Engineer: The target is an ATP-dependent DNA ligase family profile domain-containing protein from a Myxococcota bacterium, and the binder is a nanobody.

Target sequence: MNTPMLLKNFEDTPVRYPLWVERKHDGIRAVVLVDEAGRGTAWSRYGRPLPAAQGIADQVAATMGPGHVVDGELDAGSWGLTQSAIKRKDPAGLVYRPWDALTLSEWTAGLSEAHLMKRRARLDVLRGVPGVEVVDGLLVLNEAALGVCFTDAIERKFEGVVIKDLHAPYVCGVRSGMWQKLKMGRREEW

Starting design: QVQLQESGGGLVQPGGSLRLSCAASGSISNILARGWYRQAPGKQREPVAISMGSSYTNYAEPVKGRFTISRDNAQNKVYLQMNSLKPEDTAVYYCWLLDENEDKDSWGQGTQVTVSS

Folding the sequences together gives this model.
């Protein structure tokens, strides 16, 4: 089983503008796989089953149809509450926040060469699905605009922002500099 | 495949205005983002203005307040209204878009804008 693409800490290294910028939630990574028969299952970033999210996986499968893989995170209000819900296999209060999608073919190959916006467009059918809240973002053209997005995210009580290179492929299992996190105060591993 | 054709470039005096137009054709399904880049002599190509969604726009700092991006979705056209032009705006201007049908972004061949007295 492939594993999802990972983030690096923000670095003062060259990035290509424009960048896609999302607010960073404090949840637990979850991959929803919809097989060729149209059956949905939810998996941790390490490939372990997430039974607490089976209802979410069923709704994703019913909406998107067969042959899709959705990448996002589960959130029950805080990291601790989310971890407790997963451990107890308790679906109550659990929200799924997707930010990327691959075809099952692309996931099996470990690579999608589609640009970020094309991959994200696959998520549009999930908008309005109960328990699913697609993560949105903005294209920013420079560091000043990125700073505005970061300040707004902090004021709204998010952990910070995630910045994504618009053109970089999705590569399973890779901690890519093409996806970076920017948090208040320090850099952290994912 | 998506093809982009720019027009409206030319020579203009400082303080003048130009309106660039970009016509998109080919296998267009859903334009997810569109915009304009420019490349001045000896410099890297840089984004100038981007439009996405129903109302989101973003501009490079040197052009903010002077340039306006707009679009005609029915005709698959993108425009750049360029006012109060300065010699520093001299560049080749490129139309750019991301379509749901393509794995990569699409680029026009460029139109020259020269601001000189």
């Amino acid at each position: 089983m492939n594993t999802p693409m990972l983030l690096k800490n923000f670095e003062d290294t060259p990035v290509r503008y424009p960048l896609w910028v999302e607010r960073k939630h404090d949840g637990i990574r979850a991959v929803v796989l919809v097989d060729e028969a149209g059956r949905g299952t939810a998996w941790s970033r390490y490939g372990r089953p997430l039974p607490a999210a089976q209802g979410i996986a069923d709704q994703v499968a019913a909406t998107m149809g067969p042959g899709h893989v959705v990448d996002g995170e589960l959130d029950a209000g805080s990291w601790g509450l989310t971890q407790s819900a997963i451990k107890r296999k308790d679906p109550a209060g659990l929200v799924y926040r997707p930010w990327d999608a691959l075809t099952l073919s692309e996931w099996t190959a470990g690579l999608s060469e589609a640009h970020l916006m094309k991959r994200r467009a696959r998520l549009d059918v999930l908008r309005g699905v109960p328990g699913v809240e697609v993560v949105d973002g903005l294209l920013v053209l420079n560091e000043a605009a990125l700073g505005v997005c970061f300040t707004d995210a902090i004021e709204r009580k998010f952990e910070g922002v995630v910045i994504k290179d618009l053109h970089a492929p999705y590569v399973c299992g890779v901690r890519s500099g093409m996806w970076q996190k920017l948090k208040m105060g320090r850099r952290e591993e994912w | 495949q998506v093809q982009l054709q720019e027009s409206g470039g030319g020579l203009v005096q400082p303080g003048g205005s130009l309106r660039l137009s970009c016509a998109a054709s080919g296998s267009i399904s859903n334009i997810l983002a569109r915009g304009w880049y420019r490349q001045a002599p000896g410099k890297q190509r840089e984004p100038v203005a981007i439009s996405m969604g129903s109302s989101y726009t973003n501009y490079a700092e040197p052009v903010k307040g002077r340039f306006t991006i707009s679009r005609d979705n029915a005709q698959n056209k993108v425009y750049l209204q360029m006012n109060s032009l300065k010699p520093e705006d001299t560049a080749v201007y490129y139309c750019w878009l991301l379509d749901e049908n393509e794995d990569k972004d699409s680029w026009g061949q460029g139109t020259q804008v020269t601001v000189s007295s």

How does the design sit?

Analyst: All structures and binding outcomes here come from a model, and none is measured. Numbering runs sequentially along each chain, not by an antibody scheme.

The nanobody's CDR1 rests L32 against target helix residues M117, K118 and A121. In CDR2, I50, M52, Y56 and N58 cover a largely hydrophobic surface comprising the target's P18, W20, L138, L139 and L141. Framework residues Y37 and P47 also meet P18. CDR3 runs past target H115, with D103 forming a salt bridge to K118 and D105 a hydrogen bond to H167.

Engineer: The first change is A to L at position 33 in CDR1, where alanine has no steady contact with the target. What happens?

Analyst: Predicted binding is stronger, and this becomes the best design so far. L33 reaches target M117, although binder I50 loses contact with L139. The longer hydrophobic side chain probably fills space beside the methionine that alanine leaves empty.

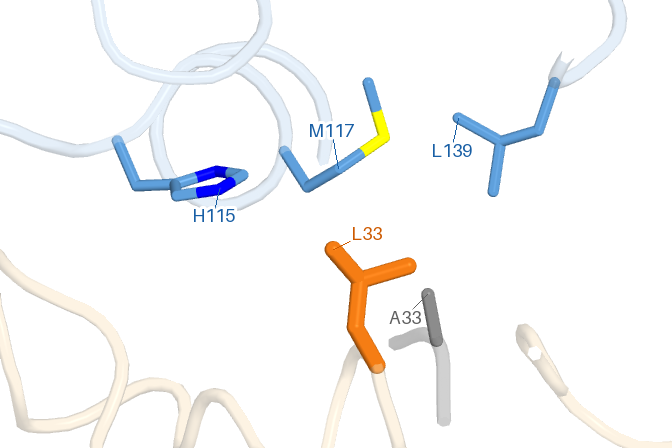
A to L at position 33 near target H115, M117 and L139, with the old side chain gray, the new one orange and target residues blue. Each close-up shows one of several predicted models, with close polar atoms joined by dashes; the text goes by what most predictions agree on, which may be fewer bonds.

Engineer: What about E to L at position 100 in CDR3? The glutamate only grazes target K118.

Analyst: The variant is far less likely to bind, by the model, which finds no reliable placement for it. Losing so faint a contact does not explain so large a drop. E100 stays.

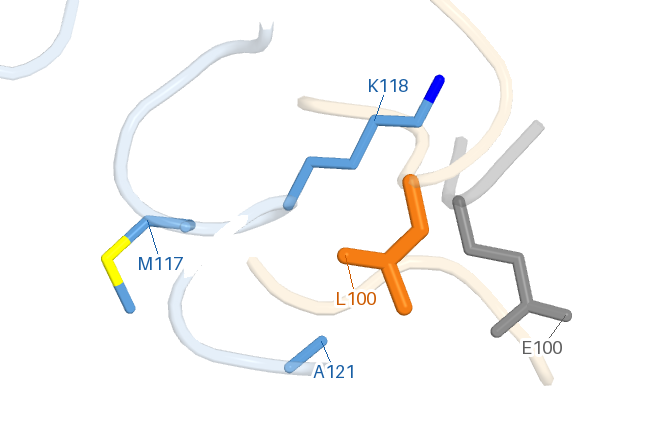
E to L at position 100, with target M117, K118 and A121.

Engineer: Next come L to K at position 32 and N to S at position 58. L32 lies against target K118 and A121, while N58 hydrogen bonds to the L139 backbone and touches L141.

Analyst: Predicted binding is far weaker, with no trustworthy pose, so neither is kept. A lysine beside target K118 could trade hydrophobic contact for charge repulsion, but this variant cannot separate the two changes.

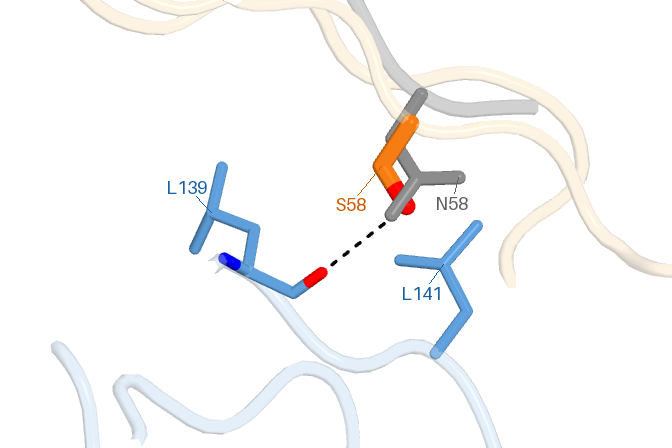
N to S at position 58, with target L139 and L141.

Engineer: Starting from those same contacts, what about L to Y at position 32 and N to D at position 58?

Analyst: This pair is predicted to bind far more weakly and is dropped. Its position on the target is uncertain. Tyrosine may be too bulky against the helix, and aspartate lacks the amide that can donate a hydrogen bond to a backbone carbonyl. Either could matter.

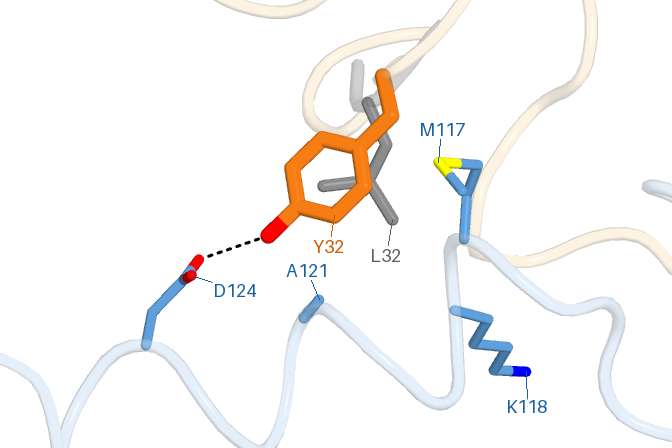
L to Y at position 32, with target M117, K118, A121 and D124.

Engineer: In CDR2, M52 rests on target W20. How does M to Q at position 52 fare?

Analyst: Predicted binding is about the same, so methionine stays. Q52 retains W20, touches L139 and hydrogen bonds to the backbone at G137 and L139. Meanwhile binder Y56 loses both its hydrogen bond and its packing with L139, so gains and losses may cancel.

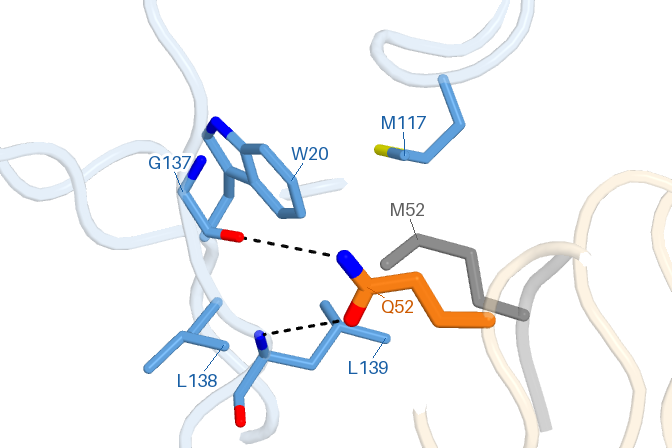
M to Q at position 52, with target W20, G137 and L139.

Engineer: Now CDR3 takes E to Y at position 100, D to N at position 103 and D to R at position 105. E100 brushes target K118. D103 touches A114, pairs backbone to backbone with H115 and forms the K118 salt bridge. D105 hydrogen bonds to H167.

Analyst: Binding is far less likely, by the model, and no convincing pose emerges. The changes are discarded. Removing this much negative charge and adding an arginine plausibly suits the area around K118 poorly, though no single change can be blamed.

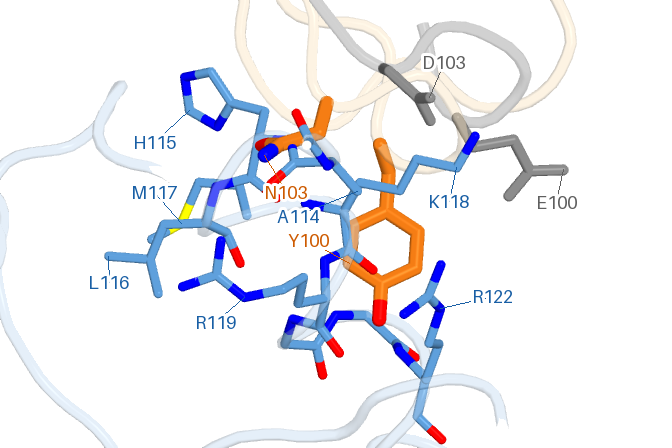
D to N at position 103 and E to Y at position 100, laid onto the earlier design's pose near target A114, H115 and K118.

Engineer: And N to S at position 58 alone, replacing the asparagine that meets target L139 and L141?

Analyst: Predicted binding is essentially unchanged, and N58 remains. Serine preserves the L139 backbone hydrogen bond and the L141 contact, while binder I50 regains L139. A hydroxyl apparently substitutes for the amide. That points to lysine at position 32 as the likely problem in the earlier pair.

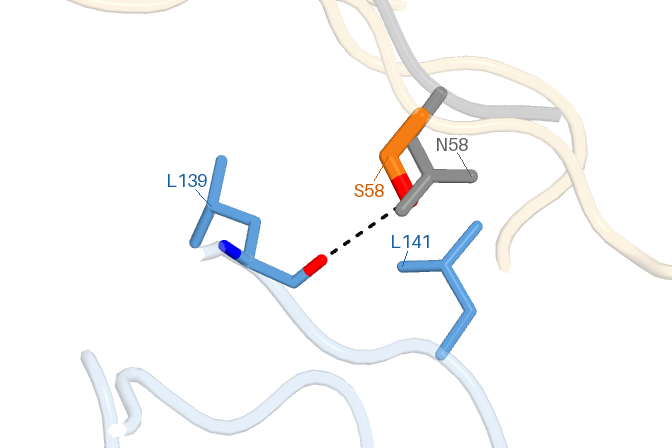
N to S at position 58, beside target L139 and L141.

Engineer: The next variant combines N to R at position 30 with M to Q at position 52. N30 has no lasting target contact, and M52 sits against W20.

Analyst: It is predicted to bind more tightly and becomes the best design so far. R30 forms a salt bridge with target D124. Q52 again bonds to the G137 and L139 backbone as Y56 lets go of L139. Since glutamine alone makes little difference, the new charge pair is the likely source of the gain, although arginine is not tested separately.

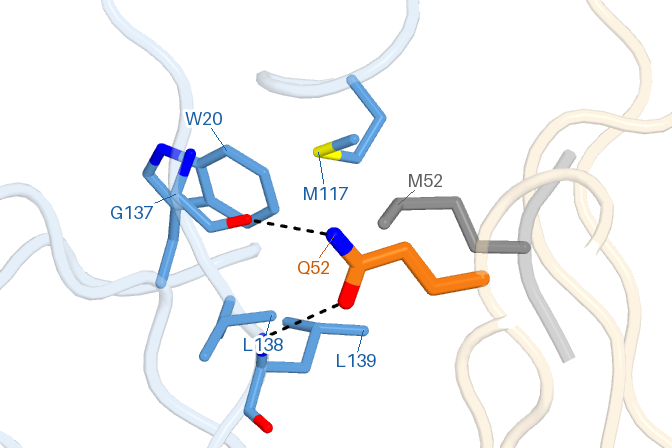
M to Q at position 52, beside target W20, G137 and L139.

Engineer: What about I to Q at position 50, Q to H at position 52 and Y to F at position 56? I50 contacts target P18 and L141, Q52 has W20 and those backbone bonds, and Y56 touches L138.

Analyst: Predicted binding is far weaker, so none carries forward. Q50 and F56 keep their predecessors' contacts and add L139. H52 lies against W20, M117 and L139 but lacks the backbone hydrogen bonds. Their loss may hurt, as may burying a polar glutamine among hydrophobic residues. Touching more of the target does not guarantee a better fit.

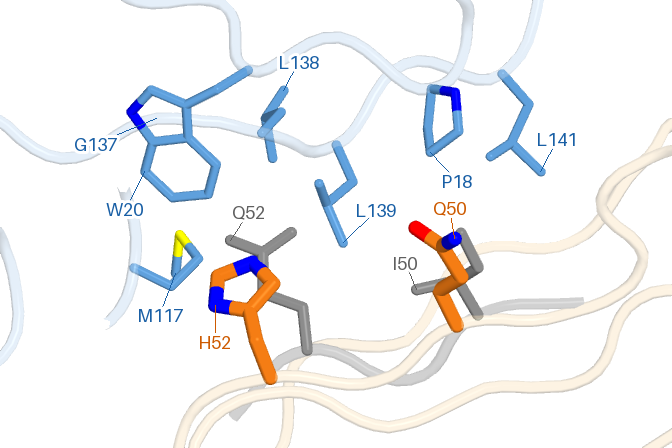
Q to H at position 52 and I to Q at position 50, with target P18, W20, L139 and L141.

Engineer: Then there are S to G at position 55, Y to I at position 56 and N to S at position 58. S55 has no regular partner, Y56 touches target L138, and N58 meets the L139 backbone and L141.

Analyst: The model makes this variant more likely to bind, and it is now the best design so far. Neither G55 nor I56 holds a steady contact. S58 keeps the backbone bond and packs against L139. Elsewhere, binder P47 gains target Y17, I50 gains L139 and E61 gains A144, while Q52 loses its G137 bond and D103 loses A114 and H115. Smaller CDR2 side chains may let the nanobody settle differently, but the credit belongs to the set.

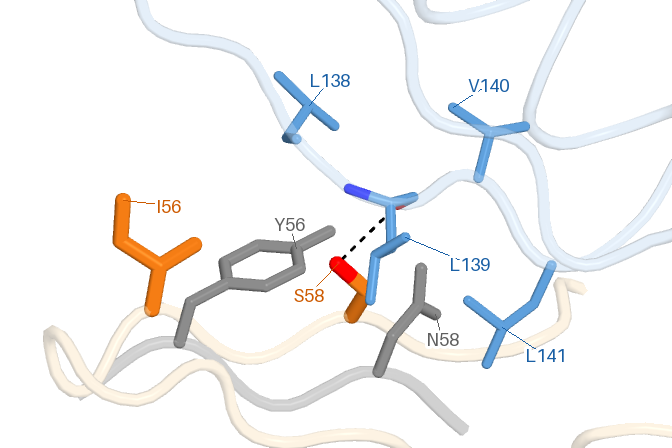
N to S at position 58 and Y to I at position 56, with target L138, L139 and L141.

Engineer: Back in CDR3, take L to V at position 98, D to Q at position 103 and D to N at position 105. L98 touches target H115, D103 pairs with K118, and D105 bonds to H167.

Analyst: The variant is predicted to bind far more weakly and is set aside. V98 still touches H115, and Q103 bonds to its backbone, but the salt bridge is gone. N105 hardly reaches H167, and binder E102 loses its backbone bond to K118. A weakened hold on that lysine is a plausible cause.

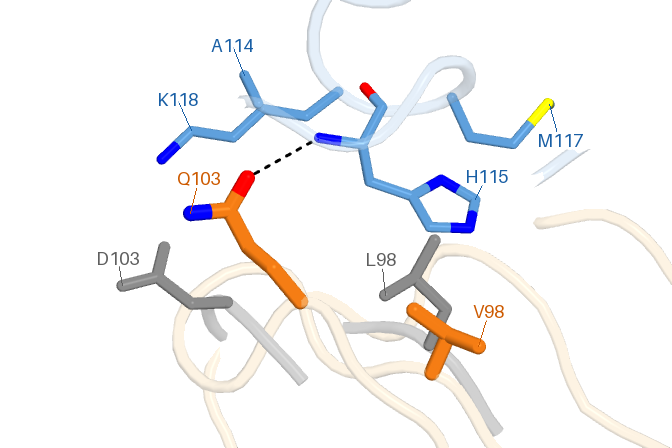
D to Q at position 103 and L to V at position 98, with target H115, M117 and K118.

Engineer: What does S to N at position 54 do? That serine has no steady target contact.

Analyst: Predicted binding stays about level, and S54 is retained. Asparagine finds no partner either, as expected for a position away from the interface.

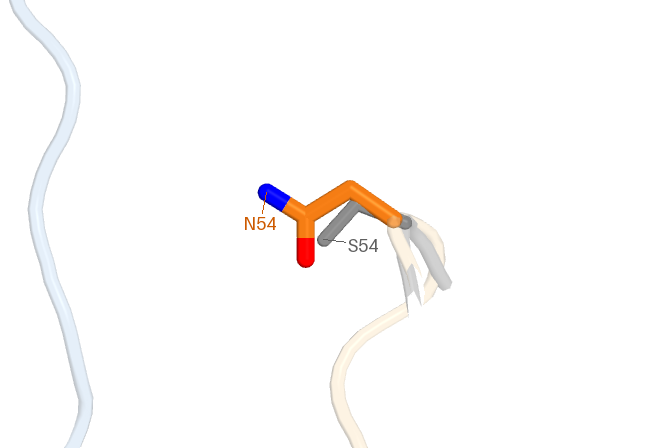
S to N at position 54, with no target residue close enough to draw.

Engineer: Next are E to L at position 100, E to V at position 102 and K to P at position 104. E100 skims target K118 and A121, E102 bonds to K118 through its backbone, and K104 makes no steady contact.

Analyst: Predicted binding is stronger, making this the best design so far. L100 packs against K118, and V102 keeps the backbone bond, which needs no glutamate side chain. Binder L98 gains M117 and K118, and D99 gains a backbone bond to K118, though D105 loses its H167 bond.

P104 has no steady target contact but may stiffen the loop, helping the leucines meet the hydrocarbon stem of the lysine. Leucine at position 100 fares badly alone in an earlier design, so its effect seems to depend on the surrounding sequence.

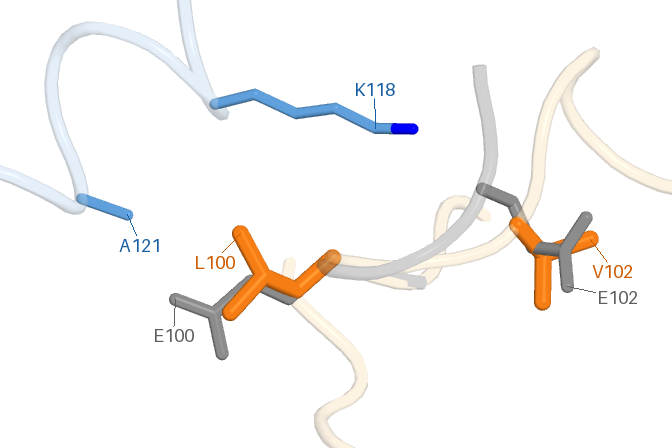
E to L at position 100 and E to V at position 102, with target K118 and A121.

Engineer: How about R to N at position 30, L to M at position 33 and T to I at position 57? R30 pairs with target D124, L33 contacts M117 and L139, and T57 has no stable partner.

Analyst: It is less likely to bind, by the model, and is not adopted. M33 keeps leucine's contacts and adds W20, while N30 and I57 hold none. Losing the D124 salt bridge is the simplest explanation, though the other changes may contribute.

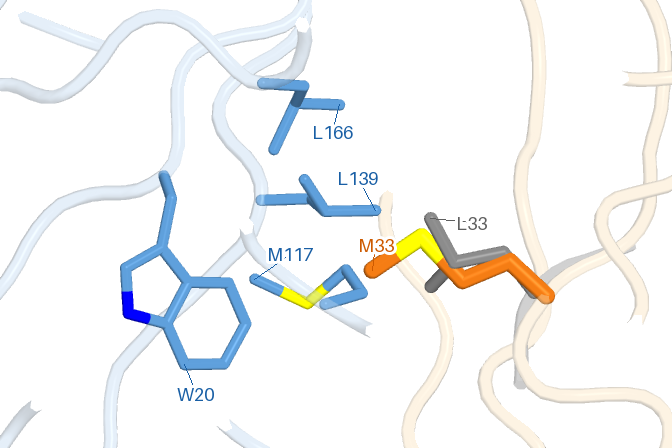
L to M at position 33, with target W20, M117 and L139.

Engineer: Now consider L to F at position 32 and I to S at position 50. L32 rests on target M117 and K118, and I50 covers P18, L139 and L141.

Analyst: Predicted binding is far weaker, and the model cannot place the variant with confidence. Both original residues stay. Phenylalanine may crowd the helix, while serine probably leaves a gap over the hydrophobic patch.

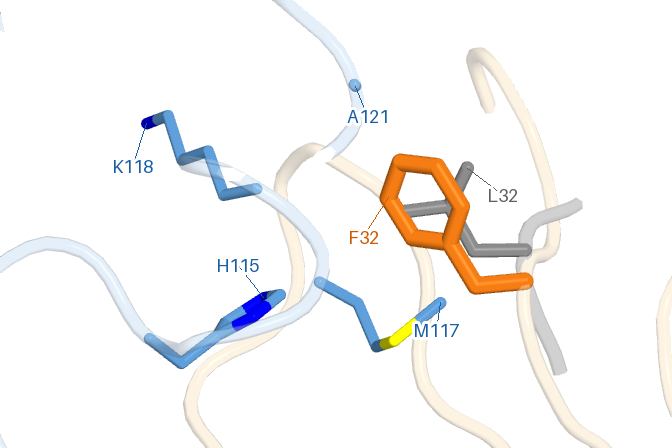
L to F at position 32, with target M117, K118 and A121.

Engineer: D99 bonds to target K118 through its backbone. What follows from D to T at position 99?

Analyst: The variant is predicted to bind more weakly, so aspartate stays. T99 only grazes K118. Binder L98 and D103 also lose their contacts with that lysine, and E61 loses a backbone bond to target N142. Aspartate may support the loop's shape, which would explain why the effect spreads.

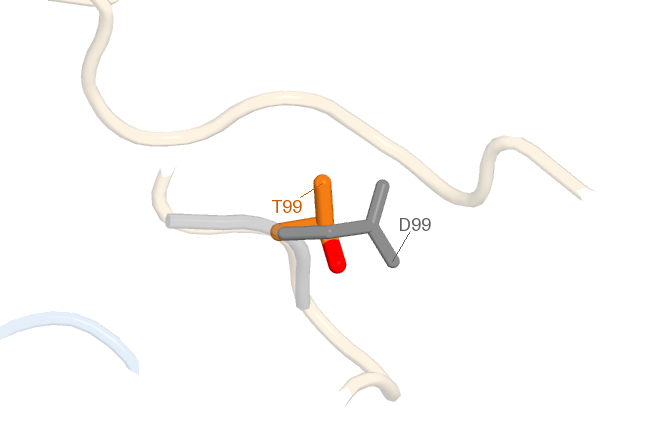
D to T at position 99, with no target residue near enough to be shown.

Engineer: Take L to M at position 33, S to N at position 58 and L to E at position 100. L33 touches target M117 and L139, S58 bonds to the L139 backbone and touches L139 and L141, and L100 lies against K118.

Analyst: Predicted binding is far weaker, and the changes are dropped. M33 and N58 preserve the previous contacts, but E100 only brushes K118 and A121, and binder Q52 loses W20. In this version of the loop, packing against the lysine may be worth more than a nearby negative charge, although that change is not isolated.

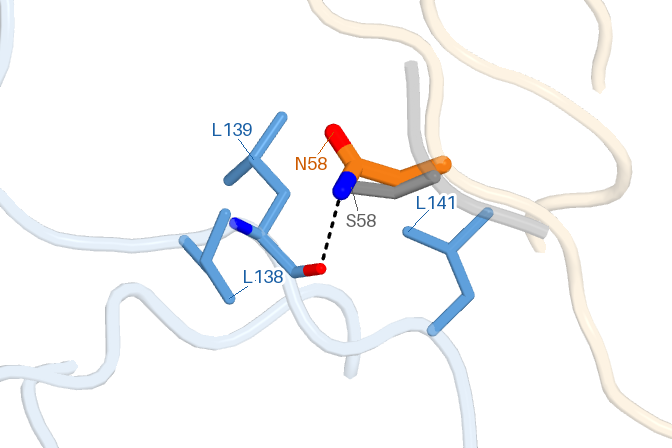
S to N at position 58, with target L138, L139 and L141.

Engineer: Which design is best overall?

Analyst: The one carrying R30, L33, Q52, G55, I56, S58, L100, V102 and P104. It is predicted to bind far more tightly than the start, with a confidently modelled interface.

Final design: QVQLQESGGGLVQPGGSLRLSCAASGSISRILLRGWYRQAPGKQREPVAISQGSGITSYAEPVKGRFTISRDNAQNKVYLQMNSLKPEDTAVYYCWLLDLNVDPDSWGQGTQVTVSS

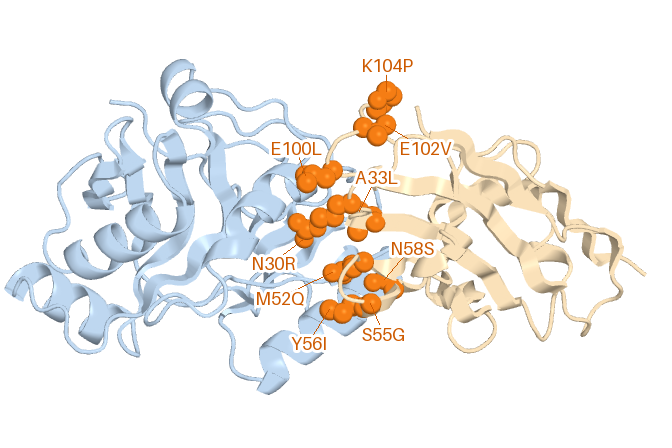
The whole final complex, with the target pale blue, the binder pale orange and the side chains that differ from the start as orange spheres.

Engineer: What does this target want from a binder?

Analyst: The predictions favor hydrophobic cover on two neighboring surfaces. Leucines at binder positions 32, 33, 98 and 100 meet the target helix at M117 and K118. Binder Y37, P47 and I50 cover target P18, with I50 extending to L139 and L141, and Q52 rests on W20.

Around that core, they favor arginine at binder position 30 for target D124, a small hydrogen bonding side chain at 58 for the L139 backbone, and aspartate at 103 for K118. The backbone at 99 and 102 also holds K118, with aspartate preferred over threonine at 99. Framework E61 adds contacts at target N142, A144 and A145.

They argue against lysine or aromatics at binder position 32, polar residues at 50, and giving up either salt bridge. Most of those warnings come from combined changes, so they are less certain for any one position.